Designing a minibinder for a HIT family protein from Devosia

The surface we are looking at, on a HIT family protein from Devosia, is the exposed edge of a beta sheet, with a patch of aromatic and aliphatic side chains beside it. A 64-residue minibinder covers it, laying its first strand along the edge and its helix across the patch. Every structure and binding effect here is a computational prediction, with no experimental measurement behind it.

Here is the target: MTEPGCRFCRANGLLSDSVILETRHFYLLPSLDPTLQRAGMIVPHRHSENPFEMTPEEWADFGPALAASREHFAALEPDGYTLGWNVGAVGGQNVFHTHLHIIPRFAGEPLEGKGIRYAFKQQRVGT

And here is the starting binder: DEDELLEIVIIFDGADASEEQVRRFAARLVEAMLSSEPYSRPVYMEIERDDGGRYFATLRFRAR

At the outset, binder residues L5, E7, V9 and I11 make backbone hydrogen bonds with the target strand that runs from Y81 to V87. The binder's helix rests on target F52, W59, F62 and W85, while binder E4 and E37 form salt bridges with target R70. All changes are in the binder, and each variant is built from the running best and compared with it.

1. We begin with L6N+F25Y+F56A, and predicted binding is sharply reduced. In the starting design, binder L6 lies against target Y81 and L83, binder F25 sits among target P51, F52, W59 and W85, and binder F56 meets target R117 and K121. The variant cannot be placed reliably, so we have no new contacts to read. Burying polar groups at positions 6 and 25 is one plausible cost.

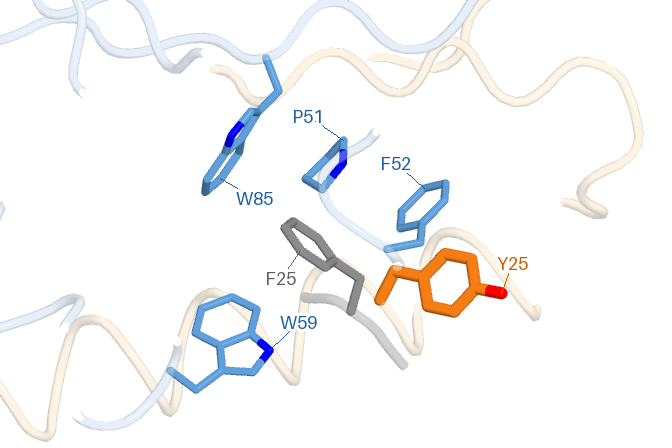
F25Y is shown with the variant laid onto the earlier pose, the old side chain gray, the new one orange, and target P51, F52, W59 and W85 blue. Only one of the repeated predictions is pictured each time, with dashes for its possible hydrogen bonds; only those that persist from model to model count as bonds in the text.

2. With I10A+I11L+F12N+D16H, the modelled interaction gets weaker. Binder position 11 loses its backbone hydrogen bonds to target W85 and V87 and touches target G91 instead, while positions 10 and 12 lose their faint contacts. Removing hydrophobic bulk here may loosen the end of the paired strand.

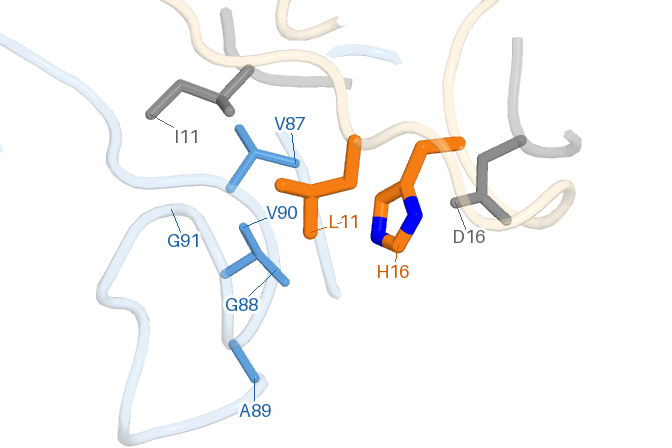
I11L and D16H appear near target V87 through G91, with the old binder laid onto the new pose.

3. E4Q+E37P is predicted to bind better, and it becomes the running best. The salt bridges to target R70 disappear, but binder Q4 hydrogen-bonds to that arginine and to the backbone of target P78, and lies against target D79, G80 and Y81. Binder P37 makes no lasting contact at this stage. An amide can both donate and accept hydrogen bonds, which may suit this site, though the proline could contribute by shaping its loop.

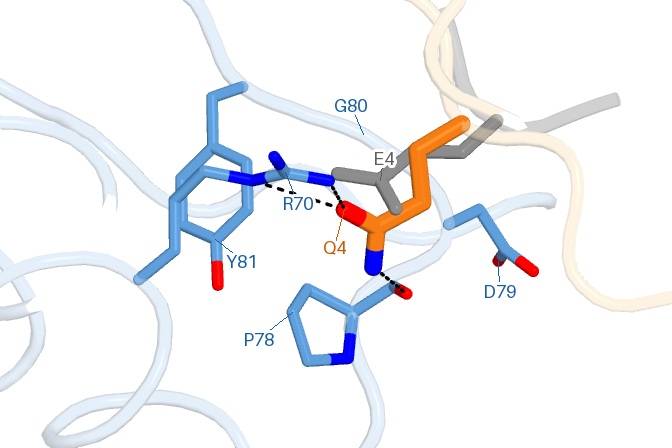
E4Q is drawn with target R70 and P78 through Y81.

4. Next comes I8F+I10L+P38I, where predicted binding is improved, and we carry all three forward. Binder F8 keeps the isoleucine's contacts with target L83 and W85 and also reaches F62. Binder L10 settles against target F52, W85 and V87, where I10 only brushed the surface. Position 38 still just grazes target R70, so fuller hydrophobic packing along the strand is the likely explanation.

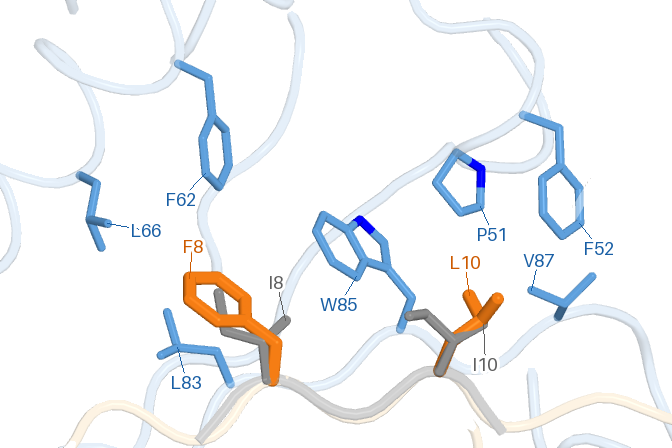
I8F and I10L are shown among target F52, F62, L83, W85 and V87.

5. F12V+F56I leaves predicted binding essentially unchanged. Binder V12 gains packing against target F52 and V87, but binder Q21 and V22 lose touch with that same F52. The gains and losses may cancel, and the running best stays.

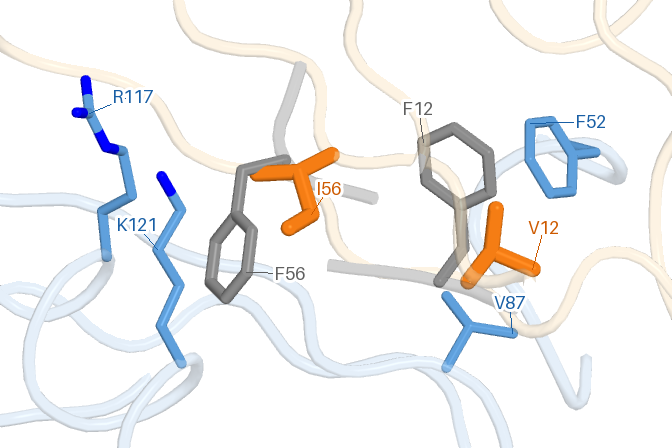
F12V and F56I appear with target F52, V87, R117 and K121.

6. The variant I11M+R28M+L29W+Y39W is predicted to bind far worse. Beforehand, binder I11 pairs with the target strand, binder R28 and L29 cover target W59, and binder Y39 hydrogen-bonds to target R70. Afterward, no dependable arrangement emerges. A tryptophan at 29 might overcrowd the aromatic patch, but we cannot separate it from the other changes.

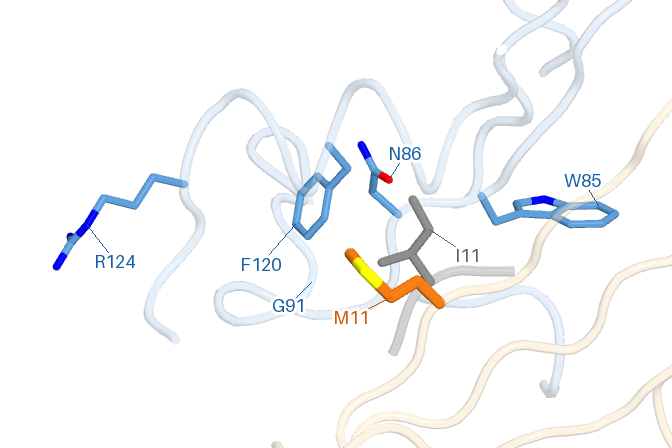
I11M is drawn with target W85, N86, G91, F120 and R124.

7. For E7L+I11L+F56Y, predicted binding is reduced. Binder positions 7 and 11 keep their backbone hydrogen bonds, and position 56 has no lasting contact before or after, so the contacts do not explain the loss. I11L also appears in the second variant, which casts suspicion on it without isolating it.

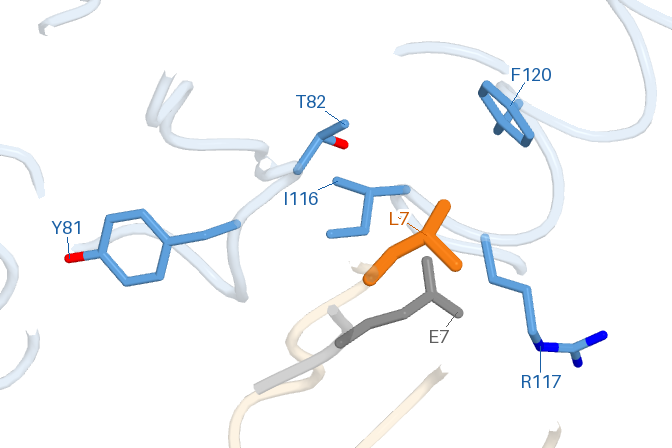
E7L is shown beside target Y81, T82, I116, R117 and F120.

8. With D16I+G52K+A57L, the modelled interaction stays about the same. Binder I16 rests on target V87, which the aspartate only skimmed, and positions 52 and 57 remain off the interface. The added contact brings no evident net benefit, and none of these changes is kept.

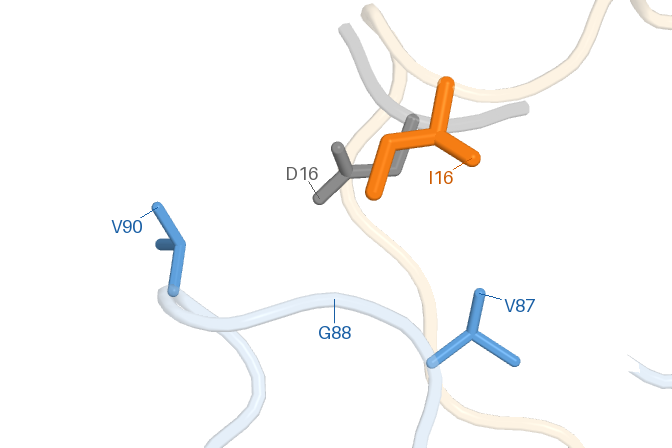
D16I appears with target V87, G88 and V90.

9. Now take Q4P+E48N+R60Y: the modelled interaction gets much weaker. Binder position 4 loses its hydrogen bonds to target R70 and P78, and binder L5 loses a backbone bond to target D79. The other new side chains merely graze target R117. Proline has no side-chain amide and restricts the backbone, so it probably unsettles the start of the strand.

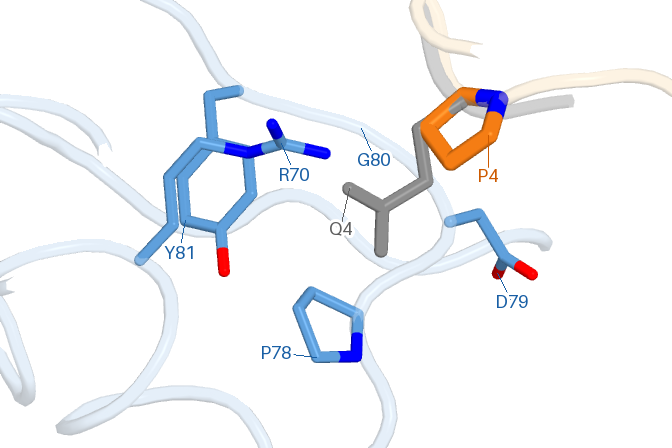
Q4P is drawn with target R70 and P78 through Y81.

10. Q4L+L10R+Q21N greatly reduces predicted binding. The binder shifts, and its position 10 leaves target F52, W85 and V87 for target I20, L21 and H72. The hydrogen bonds of binder Q4 vanish, along with part of the strand pairing and the contact between binder Q21 and target F52. A charged arginine is probably a poor match for the hydrophobic site, and losing the amide at 4 may add to the damage.

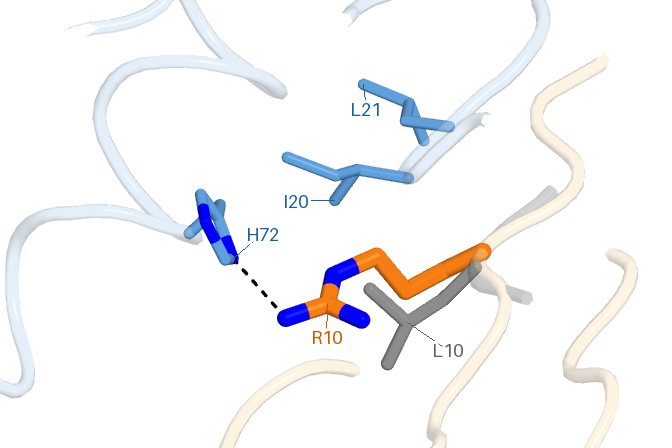
L10R is shown with target I20, L21 and H72, the old binder laid onto the new pose.

11. D16I+I47V is predicted to bind about as well as the running best, which stays in place. Binder I16 again meets target V87, and position 47 stays off the interface. Binder D13 gains a backbone bond to target V87 while binder V9 loses its own to target W85, which looks like an even trade.

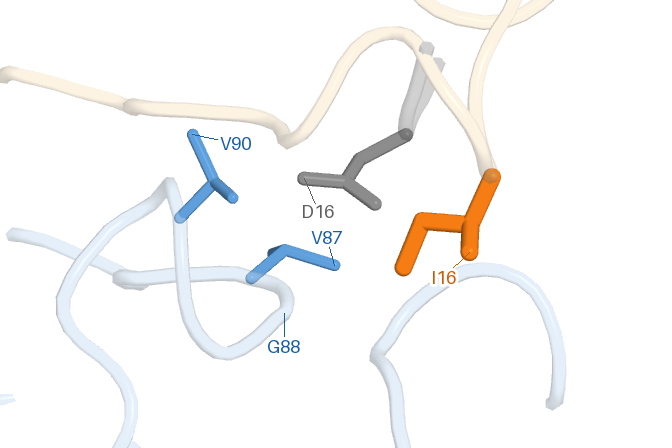
D16I is seen beside target V87, G88 and V90.

12. Under L10V+A32G+E48K+D50T, the modelled interaction gets weaker. Binder V10 keeps target W85 but no longer reaches F52 or V87. Binder G32 hardly meets target W59, whereas the alanine lay against both W59 and F62. Positions 48 and 50 make no lasting contact, and the binder as a whole shifts. The smaller side chains seem to leave the patch underfilled, and glycine may also destabilize the helix.

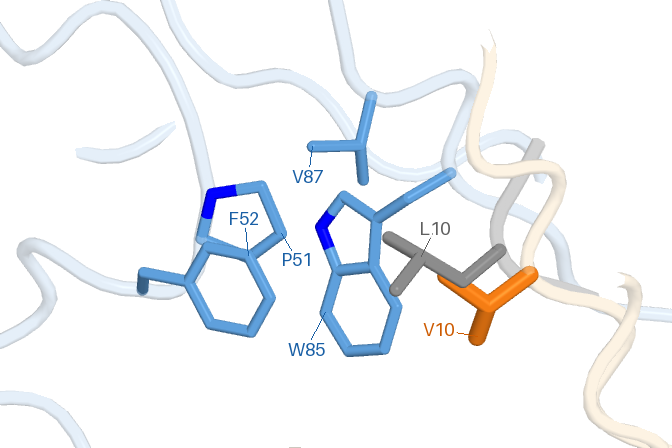
L10V appears with target P51, F52, W85 and V87.

13. With E7K+R28P+E48R+R54M, predicted binding falls steeply. The binder moves, its position 7 loses backbone pairing with target Y81 and L83, and its position 28 leaves target W59. Binder M54 finds target F120, but binder R48 sits close to the likewise positive target R117. Charge repulsion and a proline within the helix are both plausible causes.

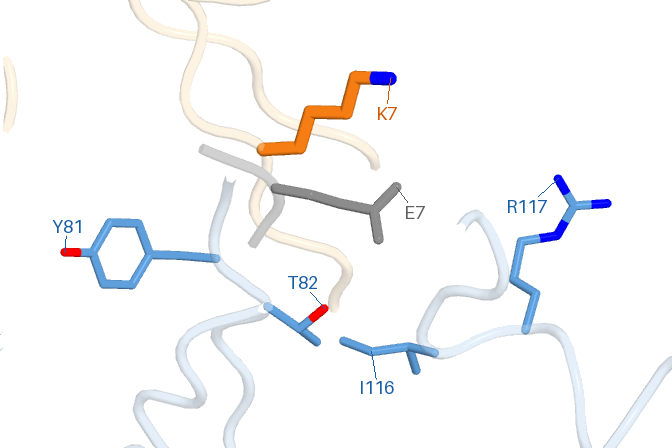
E7K is drawn with target Y81, T82, I116 and R117.

14. D16V+Y39E+R49P makes no appreciable difference to predicted binding and is set aside. Binder position 39 gives up its hydrogen bond to target R70, binder V16 only brushes target V87, and position 49 stays out of contact. That hydrogen bond may be dispensable, or new packing, such as binder F8 against target L66, may compensate.

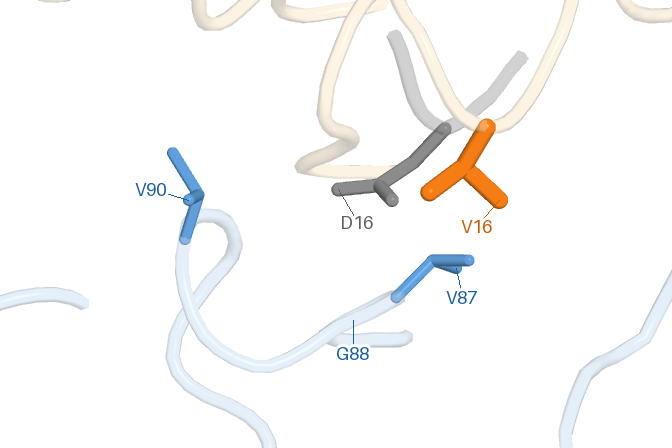
D16V is shown near target V87, G88 and V90.

15. For F12A+D16I+E31S+R62L, the modelled interaction gets stronger, and this becomes the running best. Binder A12 nestles against target V87, binder D13 adds a backbone bond to it, and binder S36 meets target G63, although some contacts near the start of the strand are lost. Binder I16 touches only lightly, and positions 31 and 62 have no lasting contact. Since D16I brought no net gain in earlier combinations, the small alanine may be helping the strand end settle, but the credit belongs to the set.

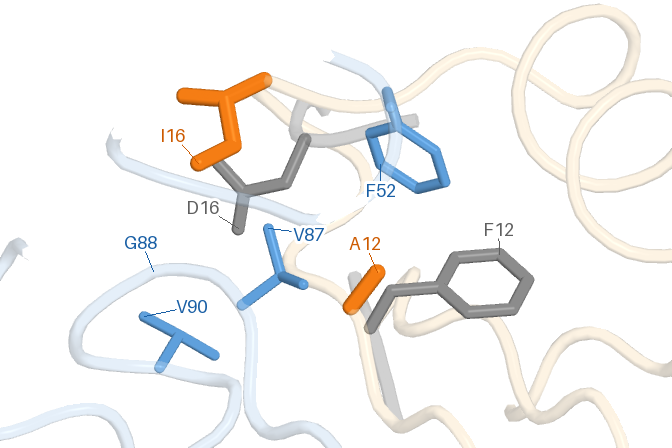
D16I and F12A appear with target F52, V87, G88 and V90.

16. L29H+R60A is predicted to bind worse. Binder H29 keeps the leucine's contacts with target W59, F62 and W85, and even hydrogen-bonds to W85. Nearby, however, binder F8 loses target L66 and W85, and binder L10 loses target V87. Position 60 stays off the interface. The new bond probably fails to repay the cost of burying a polar ring.

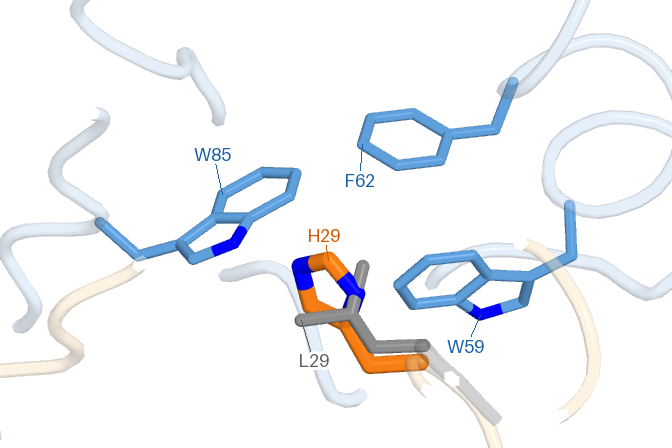
L29H is drawn among target W59, F62 and W85.

17. With Q21R+P37R, predicted binding is roughly unchanged, and neither change is kept. Binder R21 lies on target F52 as the glutamine did, while binder R37 gives up the contacts that the proline by now makes with target G63, P64 and A67. New packing of binder L6 against target L66 and L83 may offset the loss.

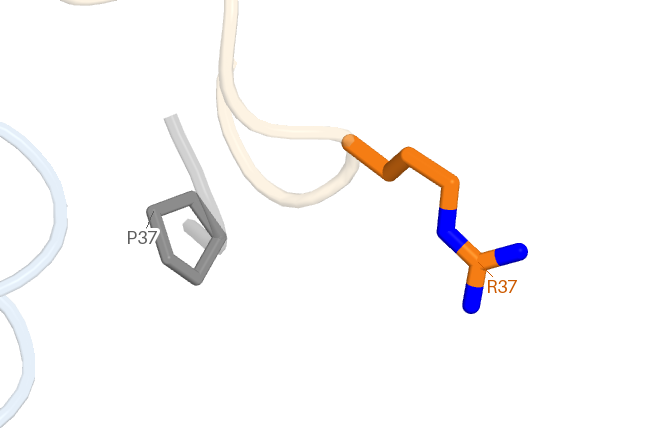
P37R is shown with the old binder laid onto the new pose and no target residue near enough to draw.

The best design overall is variant 15, which carries E4Q+I8F+I10L+F12A+D16I+E31S+E37P+P38I+R62L. It is predicted to bind far better than the starting binder, and its interface is modelled with confidence.

Here is its sequence: DEDQLLEFVLIADGAIASEEQVRRFAARLVSAMLSSPIYSRPVYMEIERDDGGRYFATLRFLAR

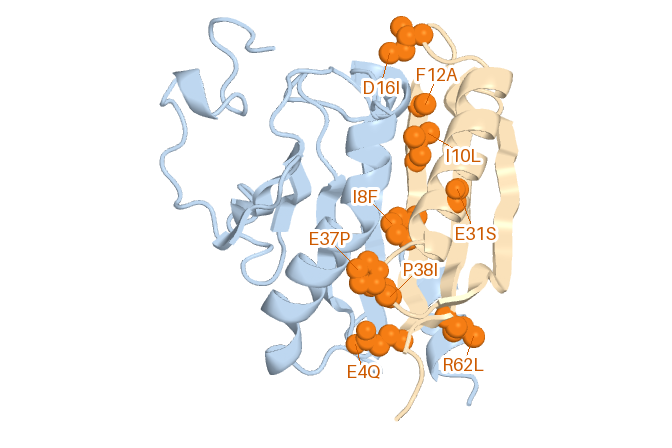
The whole final complex is shown with the target pale blue, the binder pale orange, and side chains that differ from the start as orange spheres.

So what does this target want? The predictions favor a binder strand that pairs with target Y81 through V87, using the backbone of binder positions 5, 7, 9, 11 and 13. Along that strand, they favor glutamine at 4 for hydrogen bonds to target R70 and P78, phenylalanine at 8 and leucine at 10 to fill the space around target W85, isoleucine at 11, and a small residue at 12. From the binder's helix, they favor an aromatic F25 and nonpolar L29, A32 and M33 over target F52, W59, F62, L66 and W85. Binder positions 16, 21, 37 and 39 appear more forgiving.

Because the changes come in groups, each single-residue preference remains an inference. With that caution, the predictions favor keeping polar and charged groups out of the hydrophobic patch, and neither shrinking positions 10 and 32 nor overfilling 29. They also argue against proline in the pairing strand or the helix, and against a positive charge close to target R117.